# A nanobody against a DUF4369 domain-containing protein

The starting design is a nanobody (VHH) that lies across loops and strands of a DUF4369 domain-containing protein from Bacteroidota, using all three complementarity-determining regions (CDRs) and part of its framework. Every structure and outcome here is computed, and none rests on measurement.

Target sequence: MKKIVFFSLLASLFVLFHSCRKEDDKVAETIVNVKVQDISGAKQGVTVYMFKKDNGPGTTFFKPFFADKTVVTESNGVATFKLQEVYDLEVINHQSTLYFGVFDNNTPKGHVGVTIEKGQTKSATINLQ

Starting design: EVQLVESGGGVVQPGGSLRLSCAASGFIFKRSSMYWYRQAAGIERELIASISSFDLINYVDSVKGRFTISRDNSENTMYLQMNSLRAEDTGLYYCASNPRFGPPPSEQRLYWGQGTLVTVSS

In silico complex, binder last:
């Protein structure tokens, strides 16, 4: 009895928020696919660190502790970053650059910059040194 | 304009607990990474914990398993739960952020609070 009434009330509330859920489902994901490789090929199980533009290579913030997000590469050597809910107008203002790096402790082993666009999929490659 | 205000420091015995808070204003908190640093007497400030705007969390080994960083974006507040405190945890604890306000790179710096003192009596 209580479960049936509770589910009915929740369904009614979700119908009232129908446009919000439908709009969320319609929002294209912002995706960056980062492949990591060396001369021997694609590298699975490598942690890729993502940084906002101001923490990019050459700064004192280009270190794992200052990363915004991490993804570990899958069997094909690709780390997939999904960036939907955290982008603001400043990041998505048509010219946002993110940096992706691989590290041995605090020592960079390779990096790549990617200019993202809201709702688009971008691909890039890190060639390890 | 950026203000970071720490609170919750105090005197505790070894094995005790404290919860630090950092109230933030003057920037978009939910889009900013937040950091805890500490400084013992005669030693440089050390970064001990971080939480990104993507909720990526890091700790240094000396606090891992004892300290928990968290954030509440609705209250513009970051926290540090400190458990199993030791004498070597004594120091001034700072919150910090690197929020972006204008064109890079002239503003690539950390903004700091004034710190809150933690004393673990030995």
């Amino acid at each position: 009895m209580k479960k049936i009434v509770f589910f009915s009330l929740l369904a009614s509330l979700f119908v009232l928020f129908h446009s919000c859920r439908k709009e969320d489902d319609k929002v294209a994901e912002t995706i960056v696919n980062v492949k990591v490789q060396d001369i021997s090929g694609a590298k699975q199980g490598v942690t890729v660190y993502m940084f906002k533009k101001d923490n990019g290579p050459g700064t004192t913030f280009f270190k794992p502790f200052f990363a915004d997000k991490t993804v570990v590469t899958e069997s094909n050597g690709v780390a997939t970053f999904k960036l939907q809910e955290v982008y603001d107008l400043e990041v998505i203002n048509h010219q946002s650059t993110l940096y992706f790096g691989v590290f041995d402790n605090n020592t960079p082993k390779g990096h790549v910059g990617v200019t993202i666009e809201k709702g688009q999929t971008k691909s890039a490659t890190i060639n390890l040194q | 304009e950026v203000q970071l205000v720490e609170s919750g420091g105090g005197v505790v015995q070894p094995g005790g607990s404290l919860r630090l808070s950092c109230a933030a204003s003057g920037f978009i908190f939910k889009r900013s990474s937040m950091y805890w640093y500490r400084q013992a007497a005669g030693i440089e400030r050390e970064l001990i914990a971080s939480i990104s705007s993507f909720d990526l969390i890091n700790y240094v080994d000396s606090v891992k398993g004892r300290f928990t960083i968290s954030r509440d974006n609705s209250e513009n507040t970051m926290y540090l739960q400190m458990n199993s405190l030791r004498a070597e945890d004594t120091g001034l604890y700072y919150c910090a952020s690197n929020p972006r306000f204008g064109p890079p790179p002239s503003e690539q710096r950390l903004y700091w609070g004034q710190g809150t003192l933690v004393t673990v009596s030995s």

Numbering is sequential along each chain, with no antibody scheme applied. The binder's Tyr35, Leu47, Ser50, Asn58 and Val60 gather around target Phe65 and Phe66, while CDR2 follows the strand from target Asp68 to Thr70. CDR3 meets target Asp54, Asn55 and Phe61. Each round substitutes binder residues in the reference, the best design so far, and is judged against it.

## Around the target's aromatic loop

Round 1 tests p.Ser33Glu/p.Pro104Asn. Ser33 in CDR1 hydrogen-bonds to target Asp68, and Pro104 in CDR3 grazes target Lys53. The pair scores far below the starting design and is set aside. No reliable binding arrangement emerges. Repulsion between the new glutamate and target Asp68 is a plausible cause, but its effect cannot be separated from the loss of the proline.

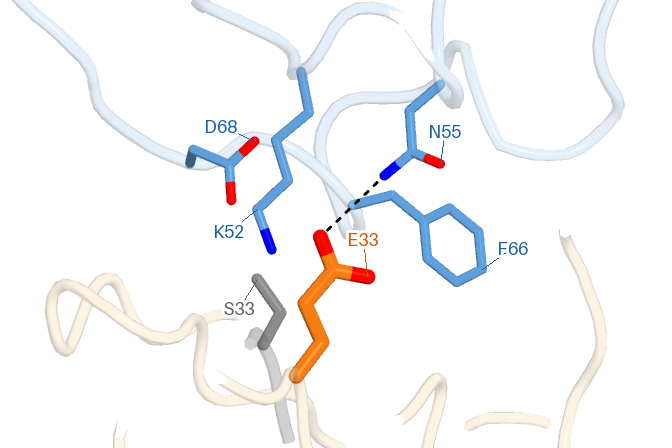
The site of p.Ser33Glu, with the old side chain in gray, the new one in orange, and target Lys52, Asn55, Phe66 and Asp68 in blue. Dashes in these pictures mark polar contacts in a single prediction; the discussion ignores those that don't recur across predictions.

Round 2 introduces p.Asn58Met/p.Asn98Asp. Asn58 in CDR2 rests against target Phe65, while Asn98 in CDR3 hydrogen-bonds to target Asn55. The combination is expected to enhance affinity and becomes the reference. Met58 covers target Pro64 and Phe65, Asp98 forms a salt bridge with target Lys52, and binder Arg109 gains contact with target Phe61. A flexible nonpolar chain suits the rings and a carboxylate suits the lysine, so either substitution could contribute.

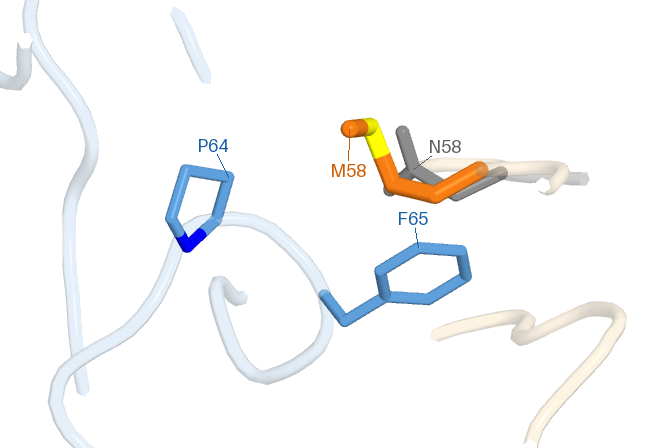
The substitution p.Asn58Met beside target Pro64 and Phe65.

In round 3, p.Tyr59Arg replaces a CDR2 tyrosine that only brushes target Phe65. It is predicted to be tolerated, with no clear gain, and the reference stands. Arginine makes equally marginal contact, suggesting that this side chain has little part in recognition.

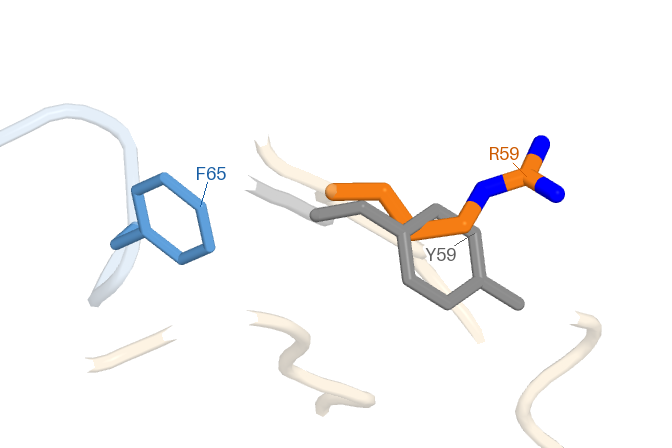
The substitution p.Tyr59Arg with target Phe65.

## The target's strand and helix, and the binder's CDR3

Round 4 combines p.Ser52Gly/p.Asp98Gly. Ser52 in CDR2 lies against target Asp68 and hydrogen-bonds to its backbone; Asp98 pairs with target Lys52. The variant scores below the reference and is dropped. Neither glycine holds a steady contact. Binder Pro99 and Gln108 find new contacts, but Arg31 leaves target Leu89 and Arg109 loses its bond to the backbone of target Asp54. Lost polar anchors and greater flexibility may both matter, with neither substitution isolated.

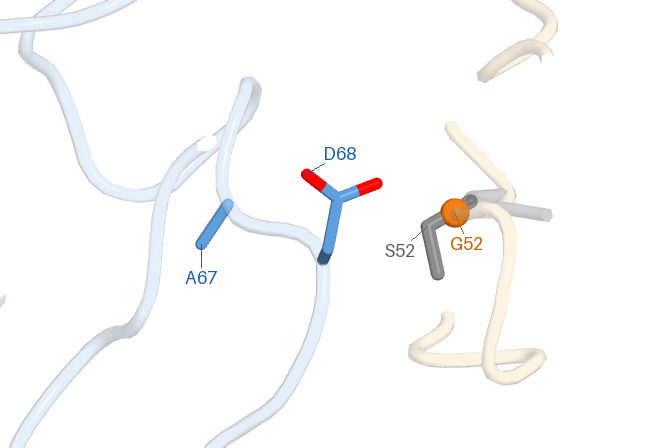
The site of p.Ser52Gly, with target Ala67 and Asp68.

Round 5 makes p.Phe54Arg in CDR2, where the phenyl ring sits between target strand residues Asp68 and Lys69 and helix residues Glu85, Val86 and Leu89. The substitution is predicted to be severely damaging and is not kept. The model cannot place the binder with confidence. Despite the acidic residues nearby, this site appears to need nonpolar packing, which a charged guanidinium group supplies poorly.

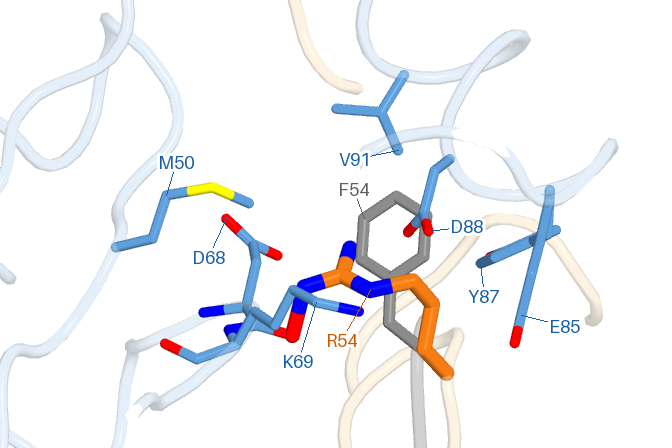
The substitution p.Phe54Arg among target residues including Met50, Asp68, Lys69 and Glu85.

Round 6 applies p.Glu107Ser to a CDR3 residue with no persistent target contact. The variant scores level with the reference, which is retained. Serine also stays clear of the target. The binder shifts, its Phe54 trading target Glu85 for Met50, apparently at little net cost.

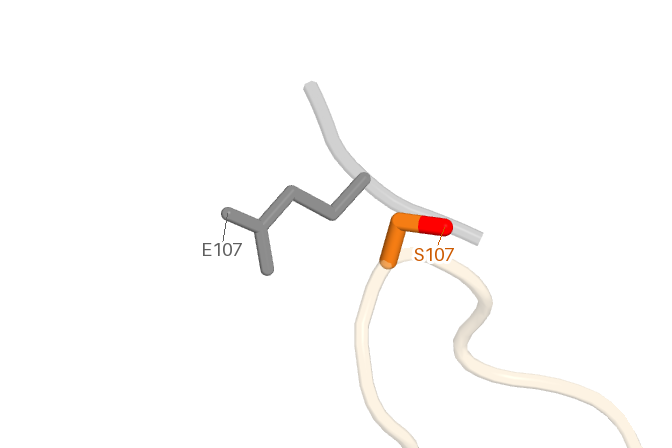
The site of p.Glu107Ser, with no target residue near enough to be drawn.

Round 7 tests p.Gly102Tyr, at a CDR3 glycine in glancing contact with target Asp54. This is predicted to be advantageous and is carried forward. The tyrosine has no steady partner on the target, although binder Arg100 gains a salt bridge with target Asp68. Replacing glycine may restrict the loop to a useful shape, but the tyrosine's own contacts do not explain the gain.

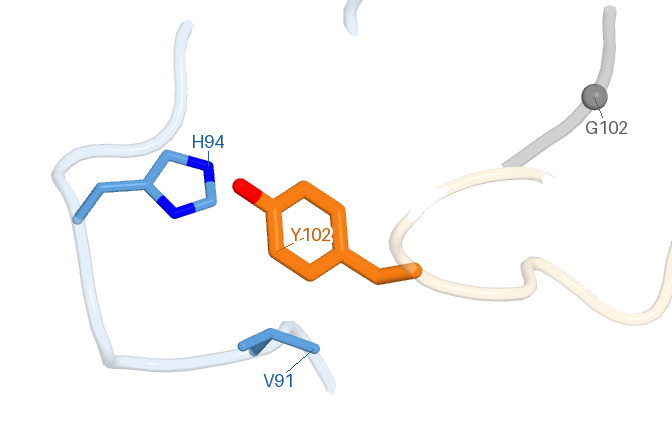
The substitution p.Gly102Tyr, with the old binder laid onto the new pose and target Val91 and His94 drawn.

In round 8, p.Phe54Lys exchanges the ring that spans the target's strand and helix. It is expected to reduce affinity sharply, and the reference is unchanged. Lysine merely skims target Asp68 and Tyr87, the binder moves, and its Arg100 no longer lies against target Lys52. As with arginine, the likely problem is a charged group that prefers water occupying the place of a broad hydrophobic surface.

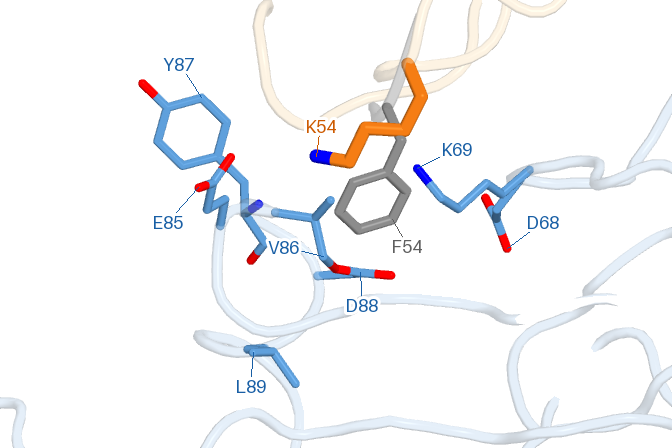
The substitution p.Phe54Lys with target Asp68, Lys69 and Glu85 through Leu89.

Round 9 introduces p.Ser52Tyr, replacing the serine bonded to the backbone of target Asp68. The result scores far below the reference and is discarded. No dependable complex is predicted. Tyrosine retains a hydroxyl but carries it at the far end of a bulky ring, so it probably cannot reproduce serine's close approach to the strand.

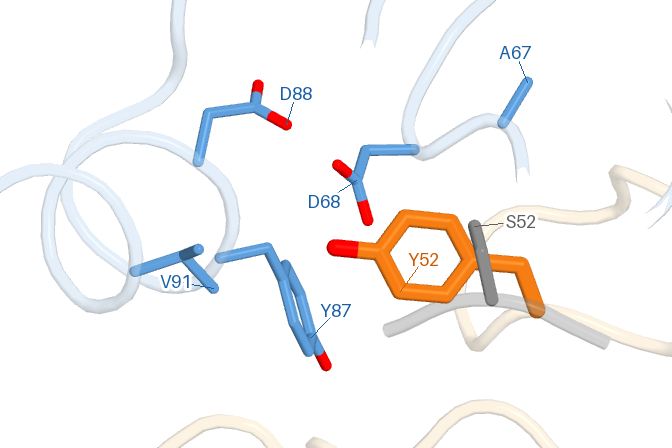
The site of p.Ser52Tyr, with target Ala67, Asp68, Tyr87, Asp88 and Val91.

Round 10 joins p.Phe54Ala/p.Arg100Asp. Phe54 bridges the target's strand and helix; Arg100 forms salt bridges with target Asp68 and Glu90 while lying against the like-charged target Lys52. Together the substitutions are predicted to be damaging, and neither is kept. Ala54 reaches only target Val86, and Asp100 pairs with target Lys52 in place of the acidic partners. That new attraction seems insufficient to repay the losses, though their individual shares are unknown.

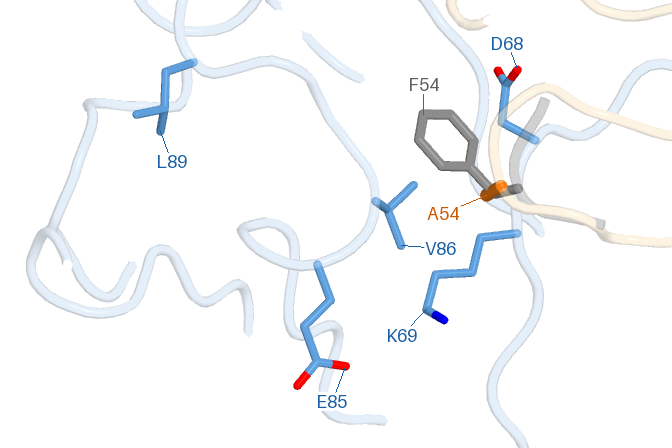
The substitution p.Phe54Ala with target Asp68, Lys69, Glu85, Val86 and Leu89.

Round 11 makes p.Arg109Pro in CDR3. Although close to the positive charge of target Lys52, the arginine rests on target Asp54 and Phe61 and hydrogen-bonds to target Asn55 and the Asp54 backbone. A large reduction in affinity is expected, so arginine stays. Proline keeps no lasting target contact. It lacks both the reach and the hydrogen-bond donors, and its ring may also distort the loop.

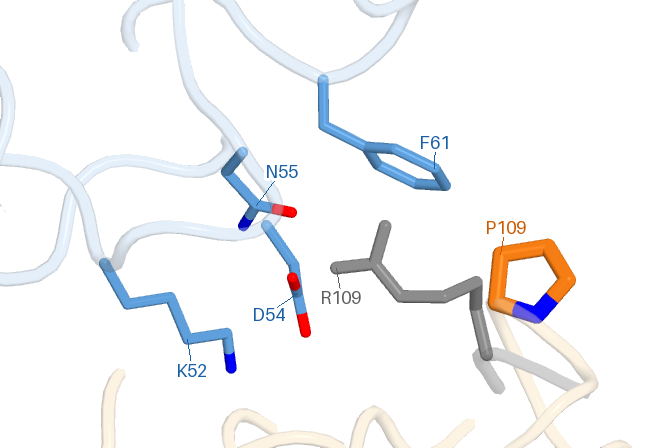
The substitution p.Arg109Pro with target Lys52, Asp54, Asn55 and Phe61.

In round 12, p.Phe54Tyr adds a hydroxyl to the ring that touches both the target's strand and its helix. The variant scores below the reference and is not adopted. Tyrosine keeps contact with target Asp68 and Lys69 but loses Glu85, Val86 and Leu89. The helix face probably accommodates the hydroxyl poorly, consistent with a preference for a large, wholly nonpolar side chain.

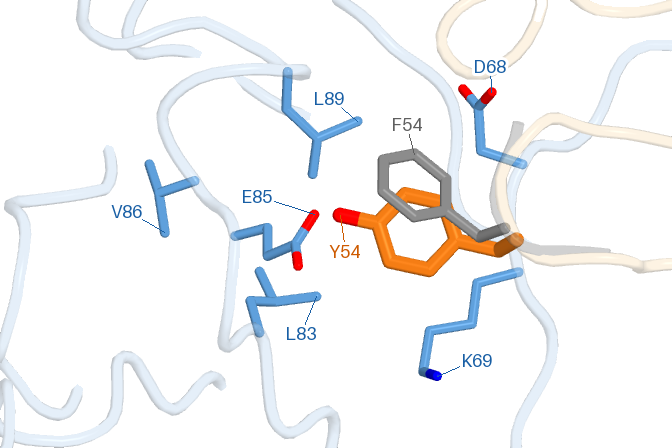
The site of p.Phe54Tyr, with target Asp68, Lys69, Leu83, Glu85, Val86 and Leu89.

## Along CDR2 and across to the base of CDR3

Round 13 tests p.Leu56Tyr, where leucine lies along target Ala67, Asp68, Lys69 and Thr70. It is expected to reduce affinity, and leucine is retained. Tyrosine preserves those contacts, reaches target Tyr49 and hydrogen-bonds to the backbone of target Pro64. The contacts therefore do not account for the decline; crowding or the cost of removing water from the hydroxyl is possible.

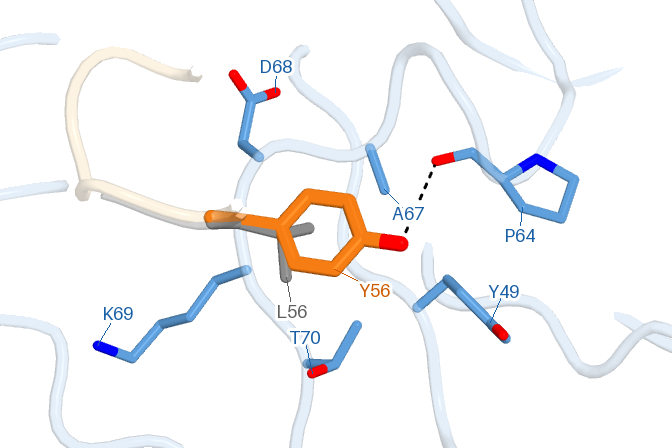
The substitution p.Leu56Tyr with target Tyr49, Pro64 and Ala67 through Thr70.

Round 14 introduces p.Ser53Leu. This serine hydrogen-bonds to target Lys52 in the starting design, but in the reference it only grazes target Asp68. The variant scores above the reference and replaces it. Leucine settles against target Asp68 and Leu89, plausibly filling unused space and extending the nonpolar patch formed by binder Phe54.

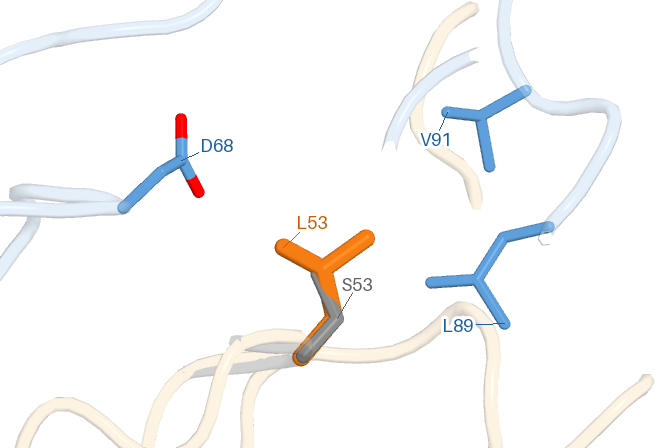
The substitution p.Ser53Leu with target Asp68, Leu89 and Val91.

In round 15, p.Met58Trp replaces the methionine covering target Pro64 and Phe65. The change is predicted to be damaging and is left out. Tryptophan keeps both partners and adds target Tyr49, but binder Val60 loses its contact with target Phe65. The rigid indole may displace a neighbor where the more pliable methionine fits alongside it.

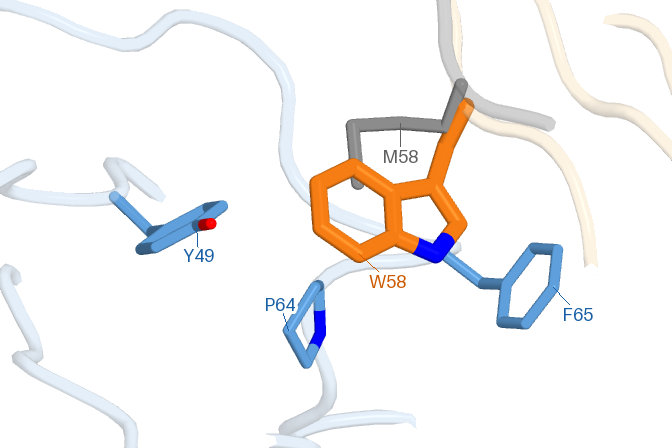
The site of p.Met58Trp, with target Tyr49, Pro64 and Phe65.

Round 16 applies p.Asp98Asn, restoring the starting residue where aspartate pairs with target Lys52. It scores below the reference, so aspartate remains. Asparagine hydrogen-bonds to target Asn55 instead. Binder Arg100 and Gln108 engage target Asp54, while Arg109 loses its hydrogen bonds to target Asp54 and Asn55 and its contact with Phe61. This single substitution supports a contribution from Asp98 in round 2, probably through the salt bridge and the CDR3 arrangement that accompanies it.

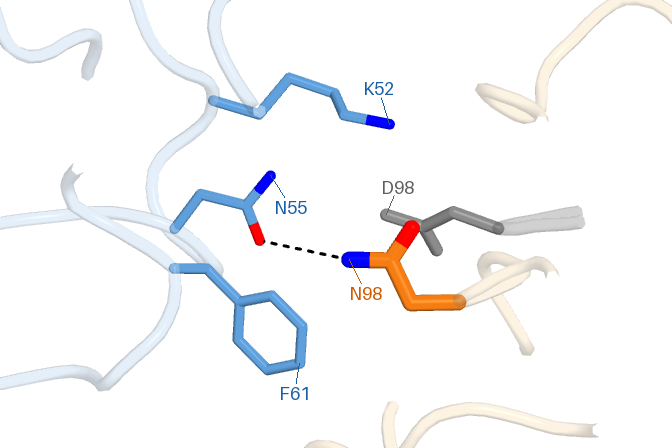
The substitution p.Asp98Asn with target Lys52, Asn55 and Phe61.

## The interface as a whole

The best design is the reference from round 14, carrying p.Ser53Leu/p.Asn58Met/p.Asn98Asp/p.Gly102Tyr. It scores far above the starting design, and its interface is predicted with confidence.

Final design: EVQLVESGGGVVQPGGSLRLSCAASGFIFKRSSMYWYRQAAGIERELIASISLFDLIMYVDSVKGRFTISRDNSENTMYLQMNSLRAEDTGLYYCASDPRFYPPPSEQRLYWGQGTLVTVSS

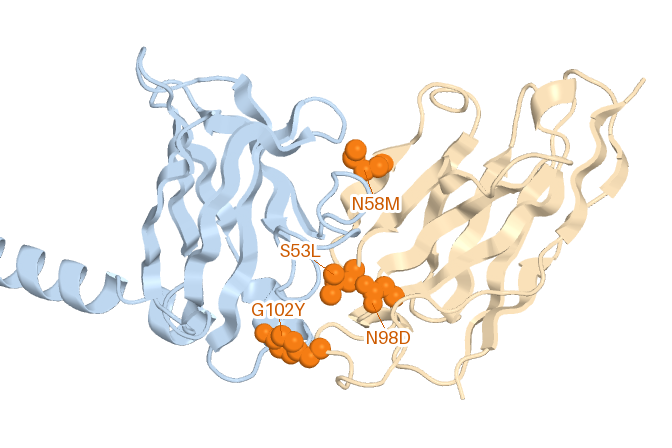
The whole final complex, with the target in pale blue, the binder in pale orange and the side chains that differ from the start as orange spheres.

The predictions favor a closely fitted, largely nonpolar CDR2. Phenylalanine at binder position 54 spans the target's strand and helix, leucine at 53 reaches target Leu89, leucine at 56 follows the strand, and a small serine at 52 bonds to its backbone. Binder Met58, whose advantage over asparagine is never tested alone, joins Tyr35, Leu47, Ser50 and Val60 around target Pro64, Phe65 and Phe66.

In CDR3, the predictions favor aspartate at 98 opposite target Lys52, arginine at 109 against target Asp54, Asn55 and Phe61, and tyrosine over glycine at 102. Binder Lys30, Arg31 and Phe101 also cover the target's Leu89 to Ile92 stretch, though no round tests them. Binder positions 59 and 107 accept the substitutions tried.

The changes to avoid, by these predictions, are a positive charge or hydroxyl at binder position 54, bulky aromatics at 52, 56 or 58, loss of the charge at 98, proline at 109 and, less certainly, an acid at 33. The modelled target favors matched shape and well-placed charge over a side chain that simply touches more of its surface.